A tryptophan in one helix marks this site on a GNAT family acetyltransferase from Barrientosiimonas, where it keeps company with leucines, a phenylalanine and several acidic residues. The binder is a nanobody. Every structure here, and every verdict on whether a change helps, harms or leaves binding alone, is computed rather than measured.

Target: MSDVTPTPDAAVRTARVTDAPDMGVLQAQAWHHDYSGTLPQDVLAELSPDLFTATWQASLQDPPSTVHRALVATEADRVVGLAAIGPTDEPGVGELLVLTVDPSARRRGHGSRLLNAAVDTLRANDFREIRAWVPATDEQTRTFLQAAGVAPDGAFRDRELGSSPDLLREVRLVAGIVDE

Starting nanobody: EVQLVESGGGLVQPGGSLRLSCAASGVTFSNGSMGWFRQAPGKGREFVATHPAYSAGGRTNYADSVKGRFTISRDNAGNSVYLQMNSLRAEDTAVYYCLFRIFSDLPNGDINDYWGQGTQVTVSS

Co-folded model of the target and the binder:
Amino acid sequence: MSDVTPTPDAAVRTARVTDAPDMGVLQAQAWHHDYSGTLPQDVLAELSPDLFTATWQASLQDPPSTVHRALVATEADRVVGLAAIGPTDEPGVGELLVLTVDPSARRRGHGSRLLNAAVDTLRANDFREIRAWVPATDEQTRTFLQAAGVAPDGAFRDRELGSSPDLLREVRLVAGIVDE
Amino acid sequence: EVQLVESGGGLVQPGGSLRLSCAASGVTFSNGSMGWFRQAPGKGREFVATHPAYSAGGRTNYADSVKGRFTISRDNAGNSVYLQMNSLRAEDTAVYYCLFRIFSDLPNGDINDYWGQGTQVTVSS
Repeated sequence: MSDVTPTPDAAVRTARVTDAPDMGVLQAQAWHHDYSGTLPQDVLAELSPDLFTATWQASLQDPPSTVHRALVATEADRVVGLAAIGPTDEPGVGELLVLTVDPSARRRGHGSRLLNAAVDTLRANDFREIRAWVPATDEQTRTFLQAAGVAPDGAFRDRELGSSPDLLREVRLVAGIVDE
Repeated sequence: EVQLVESGGGLVQPGGSLRLSCAASGVTFSNGSMGWFRQAPGKGREFVATHPAYSAGGRTNYADSVKGRFTISRDNAGNSVYLQMNSLRAEDTAVYYCLFRIFSDLPNGDINDYWGQGTQVTVSS
């Protein structure tokens, strides 16, 4: 057991609109931390706390569907992680849209609690499968998801971003979520 | 679907000026940033300038090589972006591409870049 001391006040809950500023700061910090080697600098320069705050405020006030859900992980009321889920165009298949933990709060179980809550929420809405798209170069996220049973299915997609000379490849990870 | 159409390219003498335009259609453009990139023959695609999404605030940004010579602007609806290019130099010769960059309306952090077909700018005496 490498996780010696779980945080005593750790929780996961549905995000509130009032969380949006904290979520925006968190996501900007994590993206700059995690993707500075993957995303072009012209893209990174636009990933600000204000951008993410505005996006969260809009989606939390007016969710795109009744099955979209945003979740936050907290330590003593501080937001230290976030996730979002939604449907796909394939019936019964949900998507983990984002899963991000504050770099300073990692390896304390927040990612697992967020993923478990995301799966539980999809299951409660009769989804049979969860999918996630992850940059091929993001070994940490791919390893985390695979250890949790969310494994590559062989699908990939390529994105052309900014000044990058190469396409950004993402791989799809999937898991069935109906049996227990 | 997002469609971007550039115009205003052409042949111009050193020291001259051109104004590029890019008209966008498809989705709500106030949620995305718009900008210009360029690619000279045999080189990679180079950032030139961006105008921020109206919903996110922020400031215009320029590559060092064009600061003080180029000015980006955007119409009130955010559907068109312009690049005023003054004091043109031979090294500005390139195909200029319009960019629309959207950070998903959903809070998943997806980044999508959409590109026009490009317009040729040639600076030659």

Numbering runs sequentially along each chain, not by an antibody scheme. Changed residues always belong to the binder, and the residues they touch belong to the target.

At the start, the binder's CDR3 loop lies against the target's W31, L47, L51 and L97 and pairs a positive charge with its D42 and E46. Each mutant is built on the best design so far, the incumbent, and compared with it.

## Mutant 1

R101S, P107M and G109Y all fall in CDR3. R101 forms salt bridges with D42 and E46, P107 rests on W56, and G109 grazes W31. What happens to binding?

It is predicted to fall sharply, and the start remains the incumbent. No reliable complex emerges. Serine cannot replace arginine's salt bridges, which may be part of the cost.

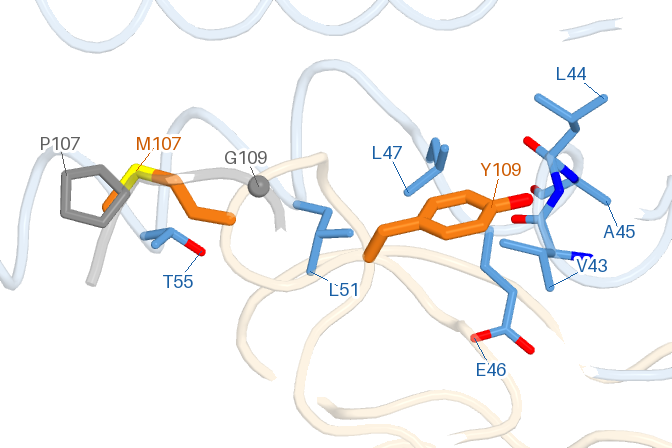
P107M and G109Y overlaid on the earlier pose near target E46, L47 and L51, with old side chains gray, new ones orange and the target blue. The close-ups each come from a single predicted structure, whose polar contacts are dashed; the description keeps to bonds found in a majority of the models.

## Mutant 2

F103L, G109D and I111M also alter CDR3. F103 covers L47 and L51, G109 skims W31 and F52, and I111 contacts W31, L47 and L161. Is the effect positive, negative or null?

Strongly negative, by prediction, with no trustworthy pose. An aspartate may sit badly among these nonpolar neighbours.

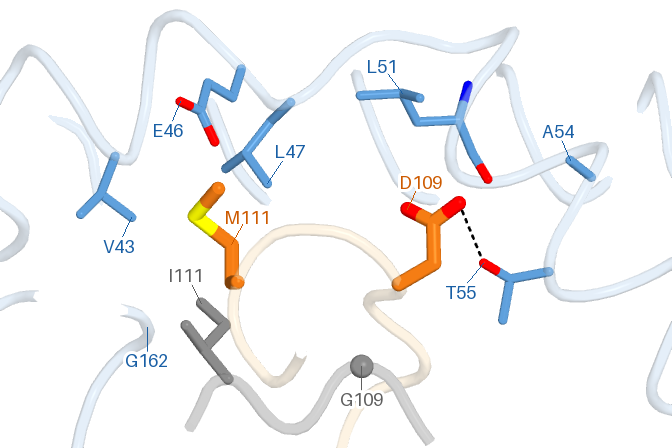
I111M and G109D near target V43, L47 and L51.

## Mutant 3

G32A changes a CDR1 residue with no steady contact, and A56S a CDR2 residue touching L51. N108Y replaces a contact with L97, and G109F the glycine near W31. How would you describe the impact?

Positive, the modelling says, and all four changes enter the incumbent. Y108 keeps L97, S56 only brushes L51, and F109 spreads across W31, L47, L51, F52 and T55. The ring plausibly buries nonpolar surface that glycine leaves uncovered, although no change is tested alone.

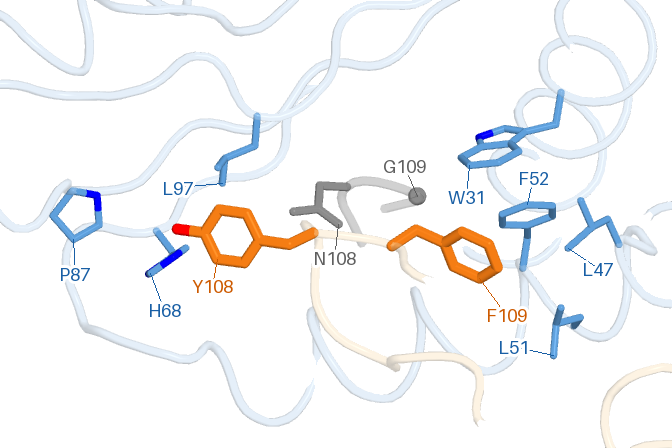
N108Y and G109F among target W31, L47, F52 and L97.

## Mutant 4

A53S changes a CDR2 residue with no steady contact. R101H, Y108L and F109V replace the partners of D42, L97 and the W31 patch, respectively. What follows for binding?

A large predicted loss, with no dependable pose. Histidine is shorter than arginine and mostly uncharged, and two aromatic rings disappear, so several causes are plausible.

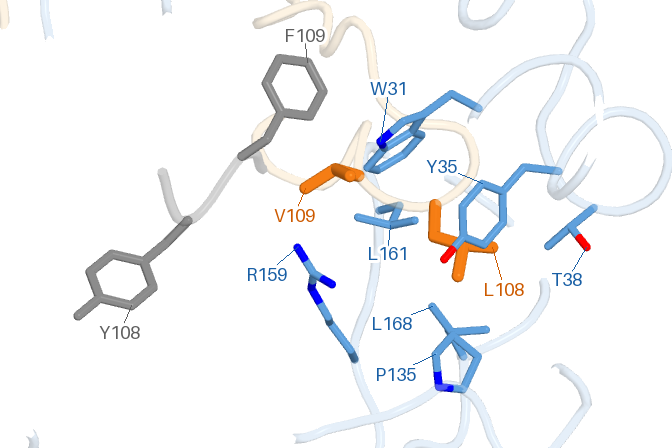
Y108L and F109V overlaid on the earlier pose near target W31, Y35 and R159.

## Mutant 5

N31I in CDR1 and G57P in CDR2 alter residues that graze L51 and D50, respectively. P107Q replaces a proline lying against S59, P64 and L97. Does affinity rise, fall or hold?

It is expected to fall steeply, and the complex cannot be placed reliably. Adding or removing proline can reshape a loop, but the contacts identify no culprit.

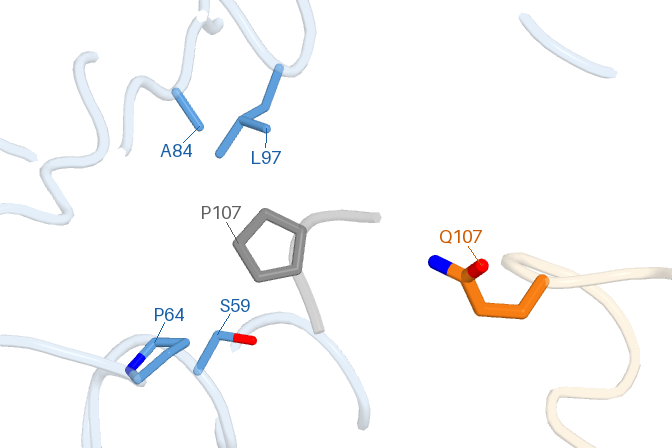
P107Q overlaid on the earlier pose beside target S59, P64 and L97.

## Mutant 6

G57P, near D50, and P107Q, near P64, now come with A53G, at a position without steady contact. How does this combination fare?

Far worse, in the prediction, again without a credible pose. The shared pair of changes may suit this incumbent poorly, but their effects cannot be separated.

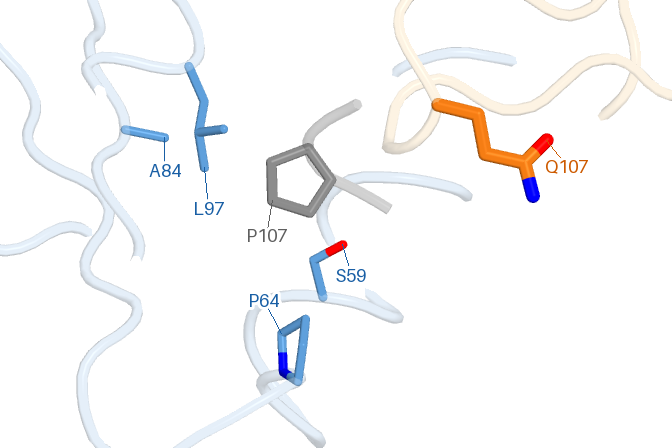
P107Q overlaid on the earlier pose near target P64, A84 and L97.

## Mutant 7

S33R replaces a CDR1 hydrogen bond to E46, and S55Y a CDR2 residue brushing D50. D105Q alters a contact with T55 and A58, and Y108M the one with L97. What is the consequence?

Predicted binding is reduced, so the incumbent stays. R33 forms a salt bridge with E46, Y55 meets D50 and A54, and Q105 hydrogen-bonds to Q27 and T55. However, M108 moves to R159, and F109 loses L51 and T55. The polar gains apparently fail to repay the lost packing.

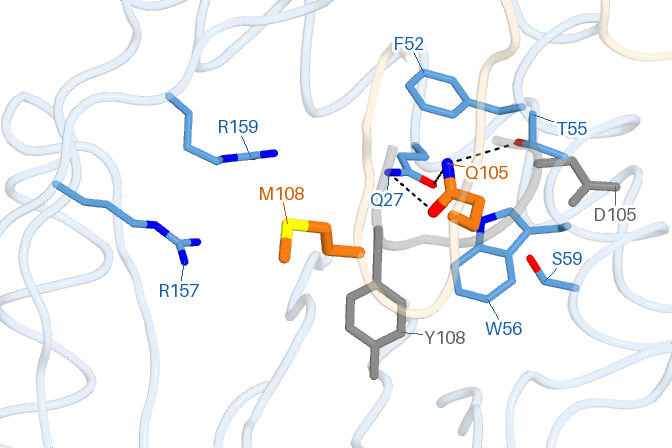
D105Q and Y108M near target Q27, T55 and R159, with the old binder overlaid on the new pose.

## Mutant 8

S56R and S104A alter light contacts with L51 and T55, respectively, while F109E replaces the ring against W31. Is the effect positive, negative or null?

The computed effect is heavily negative, with no settled pose. Burying glutamate in a nonpolar patch is a likely cost.

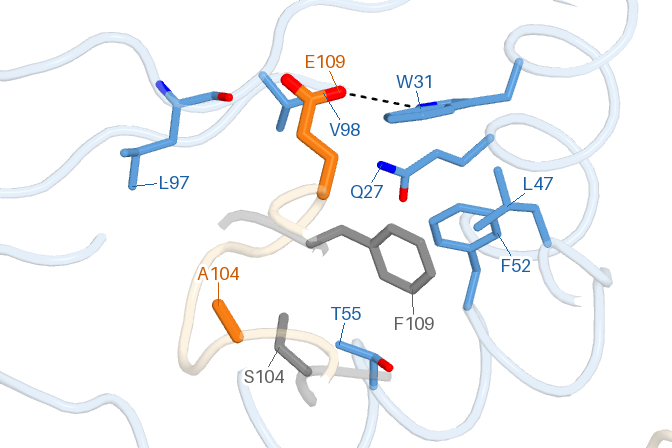
F109E and S104A near target W31, F52 and T55.

## Mutant 9

D105G and Y108F alter contacts with T55 and L97, respectively. I111L changes the residue against L161, and D113Y one skimming G162. How would you rate the impact?

Very negative, most likely, as no reliable complex is predicted. Two changes are conservative, but glycine could loosen CDR3 and tyrosine could crowd G162.

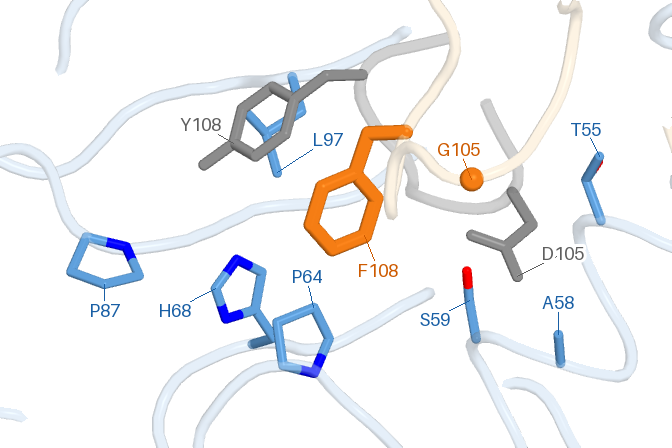
Y108F and D105G overlaid on the earlier pose near target T55, S59 and L97.

## Mutant 10

F109A, D110S and I111V shorten consecutive CDR3 residues, which meet the W31 patch, form a salt bridge with R159 and touch L161, in that order. What becomes of binding?

It is predicted to weaken greatly, and the pose is uncertain. Giving up both nonpolar bulk and a charge pair probably leaves too little grip.

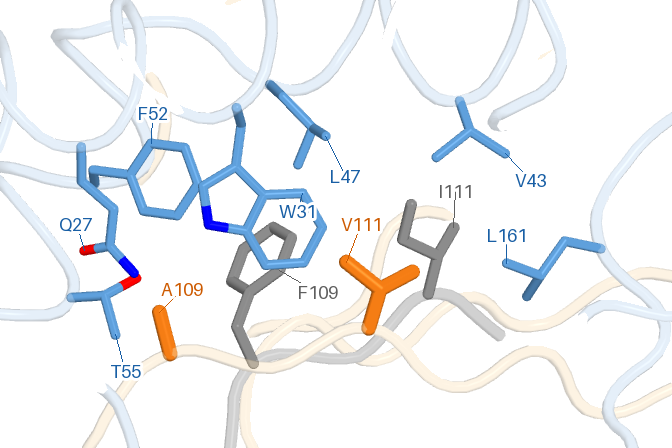
F109A and I111V near target W31, F52 and L161.

## Mutant 11

L106V, Y108R and I111V change the residues touching P64, L97 and L161, respectively. Is affinity better, worse or the same?

Much worse, by computation, with no convincing pose. Arginine may suit the leucine surface poorly, and the valines have less reach.

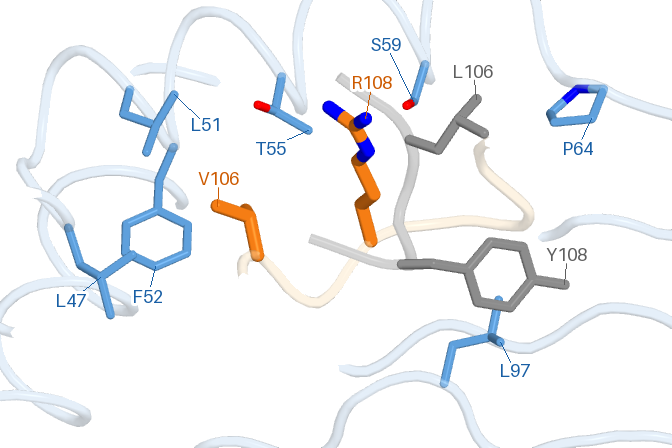
Y108R and L106V near target S59, P64 and L97.

## Mutant 12

S30P changes a CDR1 residue with no steady contact. It accompanies N31I and G57P, whose original residues graze L51 and D50. How would you judge the impact?

Positive, according to the prediction, and all three join the incumbent. The binder's I31 settles against A54 and T55, a reasonable home for a nonpolar side chain. Neither proline makes steady contact, so they may act through loop shape. N31I and G57P also appear in mutant 5, which suggests that their companions matter.

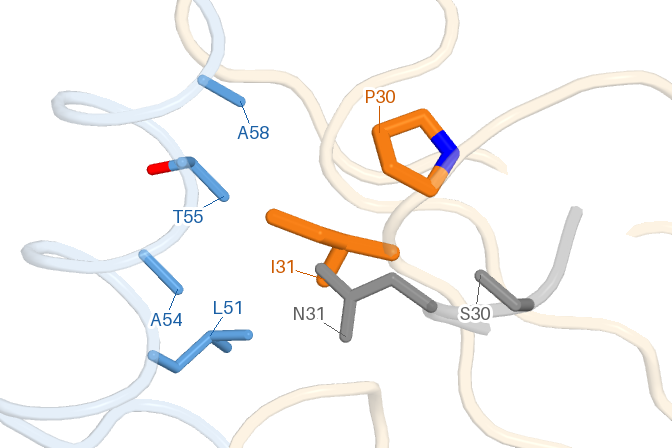
N31I and S30P near target L51, A54 and T55, with the old binder overlaid on the new pose.

## Mutant 13

F29S changes a CDR1 residue without steady contact, and I31N undoes the isoleucine against A54 and T55. Y108G removes a ring now nestled among W56, A84 and L97, and F109M one against W31 and F52. What happens to binding?

Predicted binding drops a long way. N31 hydrogen-bonds to T55, but G108 and M109 only skim the target's W31 and L97. Losing the aromatic packing is the likeliest explanation.

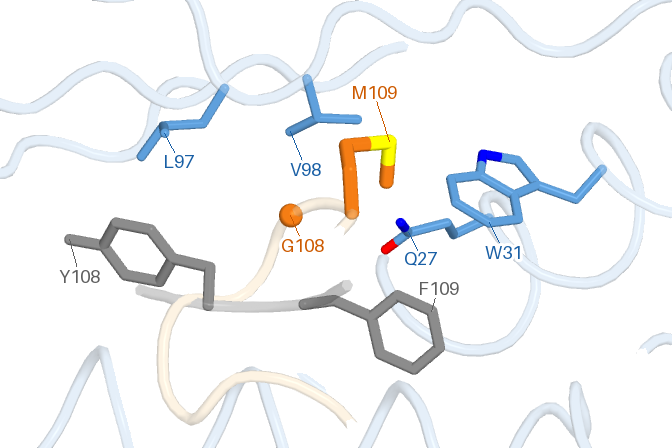
Y108G and F109M near target Q27, W31 and L97, with the old binder overlaid on the new pose.

## Mutant 14

S55L alters a residue with no steady contact, and F103L the ring over E46 and L51. D110W and I111R replace the partners of R159 and L161. Is the effect positive, negative or null?

Deeply negative in the model, which finds no secure pose. Exchanging an acid for a nearby positive charge probably disagrees with the target's R159.

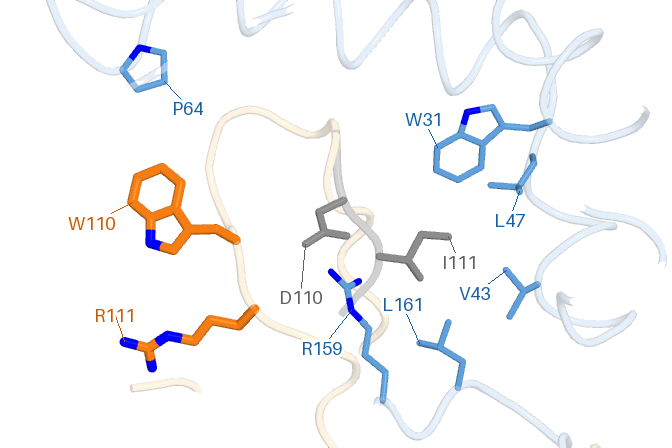
I111R and D110W overlaid on the earlier pose near target W31, R159 and L161.

## Mutant 15

F103L, over L51, and I111R, against L161, return with P107G, which removes a proline touching P64, H68 and L97. How does binding respond?

Very badly, by prediction, and the pose stays unresolved. D110 is intact here, so suspicion falls on the shared changes, though glycine may also slacken the loop.

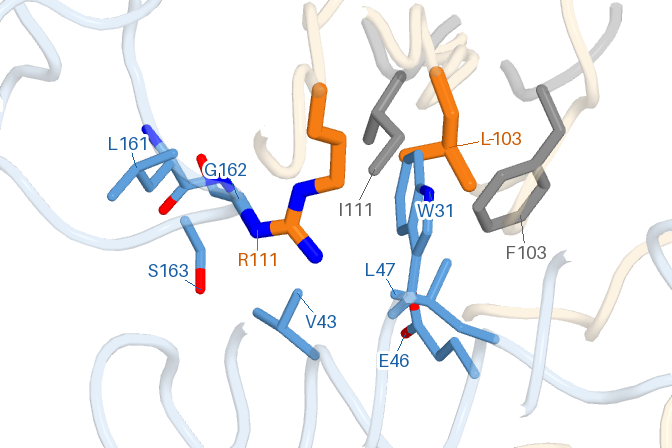
I111R and F103L near target E46, L47 and L161.

## Mutant 16

Y108V and F109W alter the rings against L97 and W31. I111Q and D113L replace residues touching L161, and D113 also hydrogen-bonds to the backbone of G162. What is the consequence?

Greatly reduced binding is predicted, with no reliable pose. Lost packing and a lost hydrogen bond could both contribute, so tryptophan itself cannot be judged.

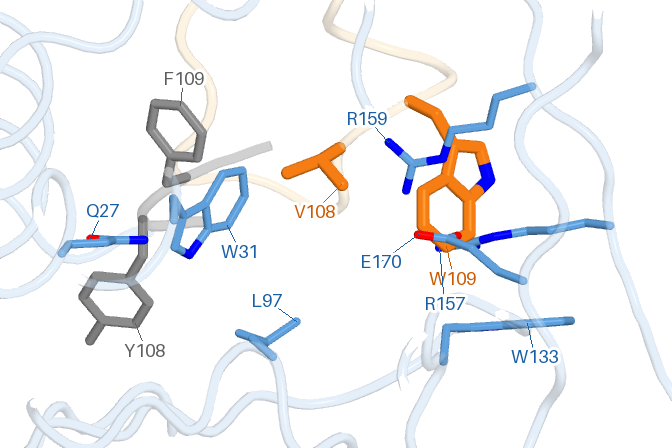
F109W and Y108V overlaid on the earlier pose near target W31, L97 and R159.

## Mutant 17

S33T changes the serine bonded to E46, T50K a CDR2 residue grazing E46, and F109R the ring against W31. Does affinity gain, lose or hold?

It is expected to lose heavily, and no dependable complex forms. Lysine might complement E46, but arginine seems a poor substitute for phenylalanine in the nonpolar patch.

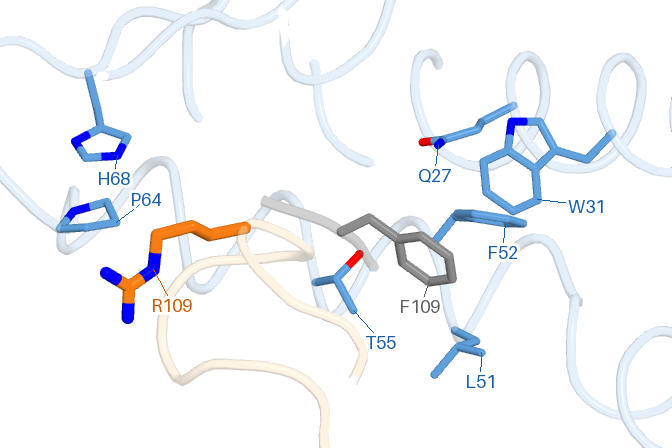
F109R overlaid on the earlier pose near target W31, L51 and F52.

## Mutant 18

F29S in CDR1 and I102D in CDR3 change residues without steady contacts. P107Q replaces the proline against P64, H68 and L97. How would you describe the impact?

Positive, the prediction says, and all three are kept. S29 and D102 make no steady contact, but Q107 hydrogen-bonds to Q27, T55 and S59 and lies against W56. L106 moves onto W31, L47 and L51, while F109 leaves F52 and the binder's R45 loses its salt bridge with E160. CDR3 appears to reseat itself. Since mutants 5 and 6 also carry P107Q, any benefit probably depends on the surrounding sequence.

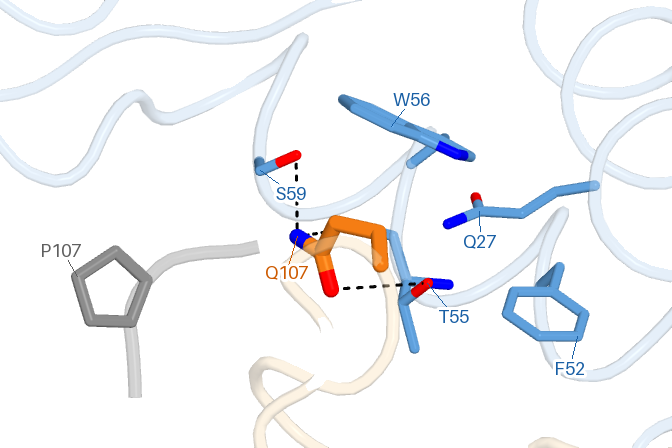
P107Q among target Q27, T55, W56 and S59, with the old binder overlaid on the new pose.

## What the target asks of a binder

Mutant 18 is the best design overall, with a confidently modelled interface and predicted binding far better than the start's. It combines the changes of mutants 3, 12 and 18.

Final nanobody: EVQLVESGGGLVQPGGSLRLSCAASGVTSPIASMGWFRQAPGKGREFVATHPAYSSPGRTNYADSVKGRFTISRDNAGNSVYLQMNSLRAEDTAVYYCLFRDFSDLQYFDINDYWGQGTQVTVSS

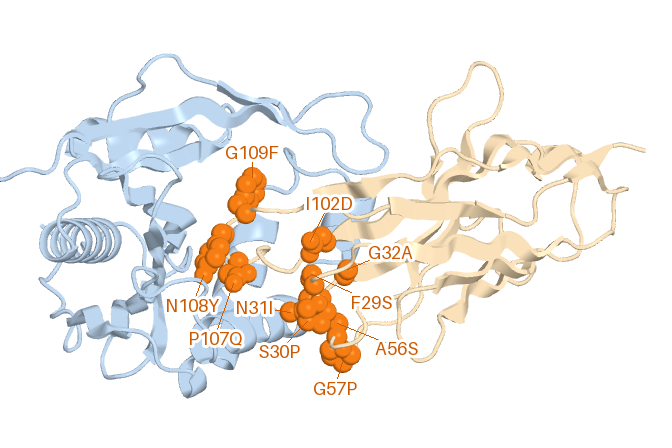
The whole final complex, with the target pale blue, the binder pale orange and side chains that differ from the start as orange spheres.

The predictions favor a large nonpolar core in CDR3. The binder's F103 covers L51, L106 meets W31 and F52, and I111 touches L161. Its Y108 lies against W56, A84 and L97, and F109 now reaches W31, Y35, L39, P135 and L168. In CDR1, isoleucine at position 31 suits A54 and T55.

Around this core they favor matched polar groups: the binder's R101 for D42 and E46, S33 for E46, D110 for R159, D113 for the G162 backbone and, in this loop setting, Q107 for T55 and S59.

They disfavor shrinking or charging binder positions 108 and 109, and replacing R101, F103 or I111. Because every mutant carries several changes, these preferences are inferred from recurring patterns, and whether any design really binds remains unknown.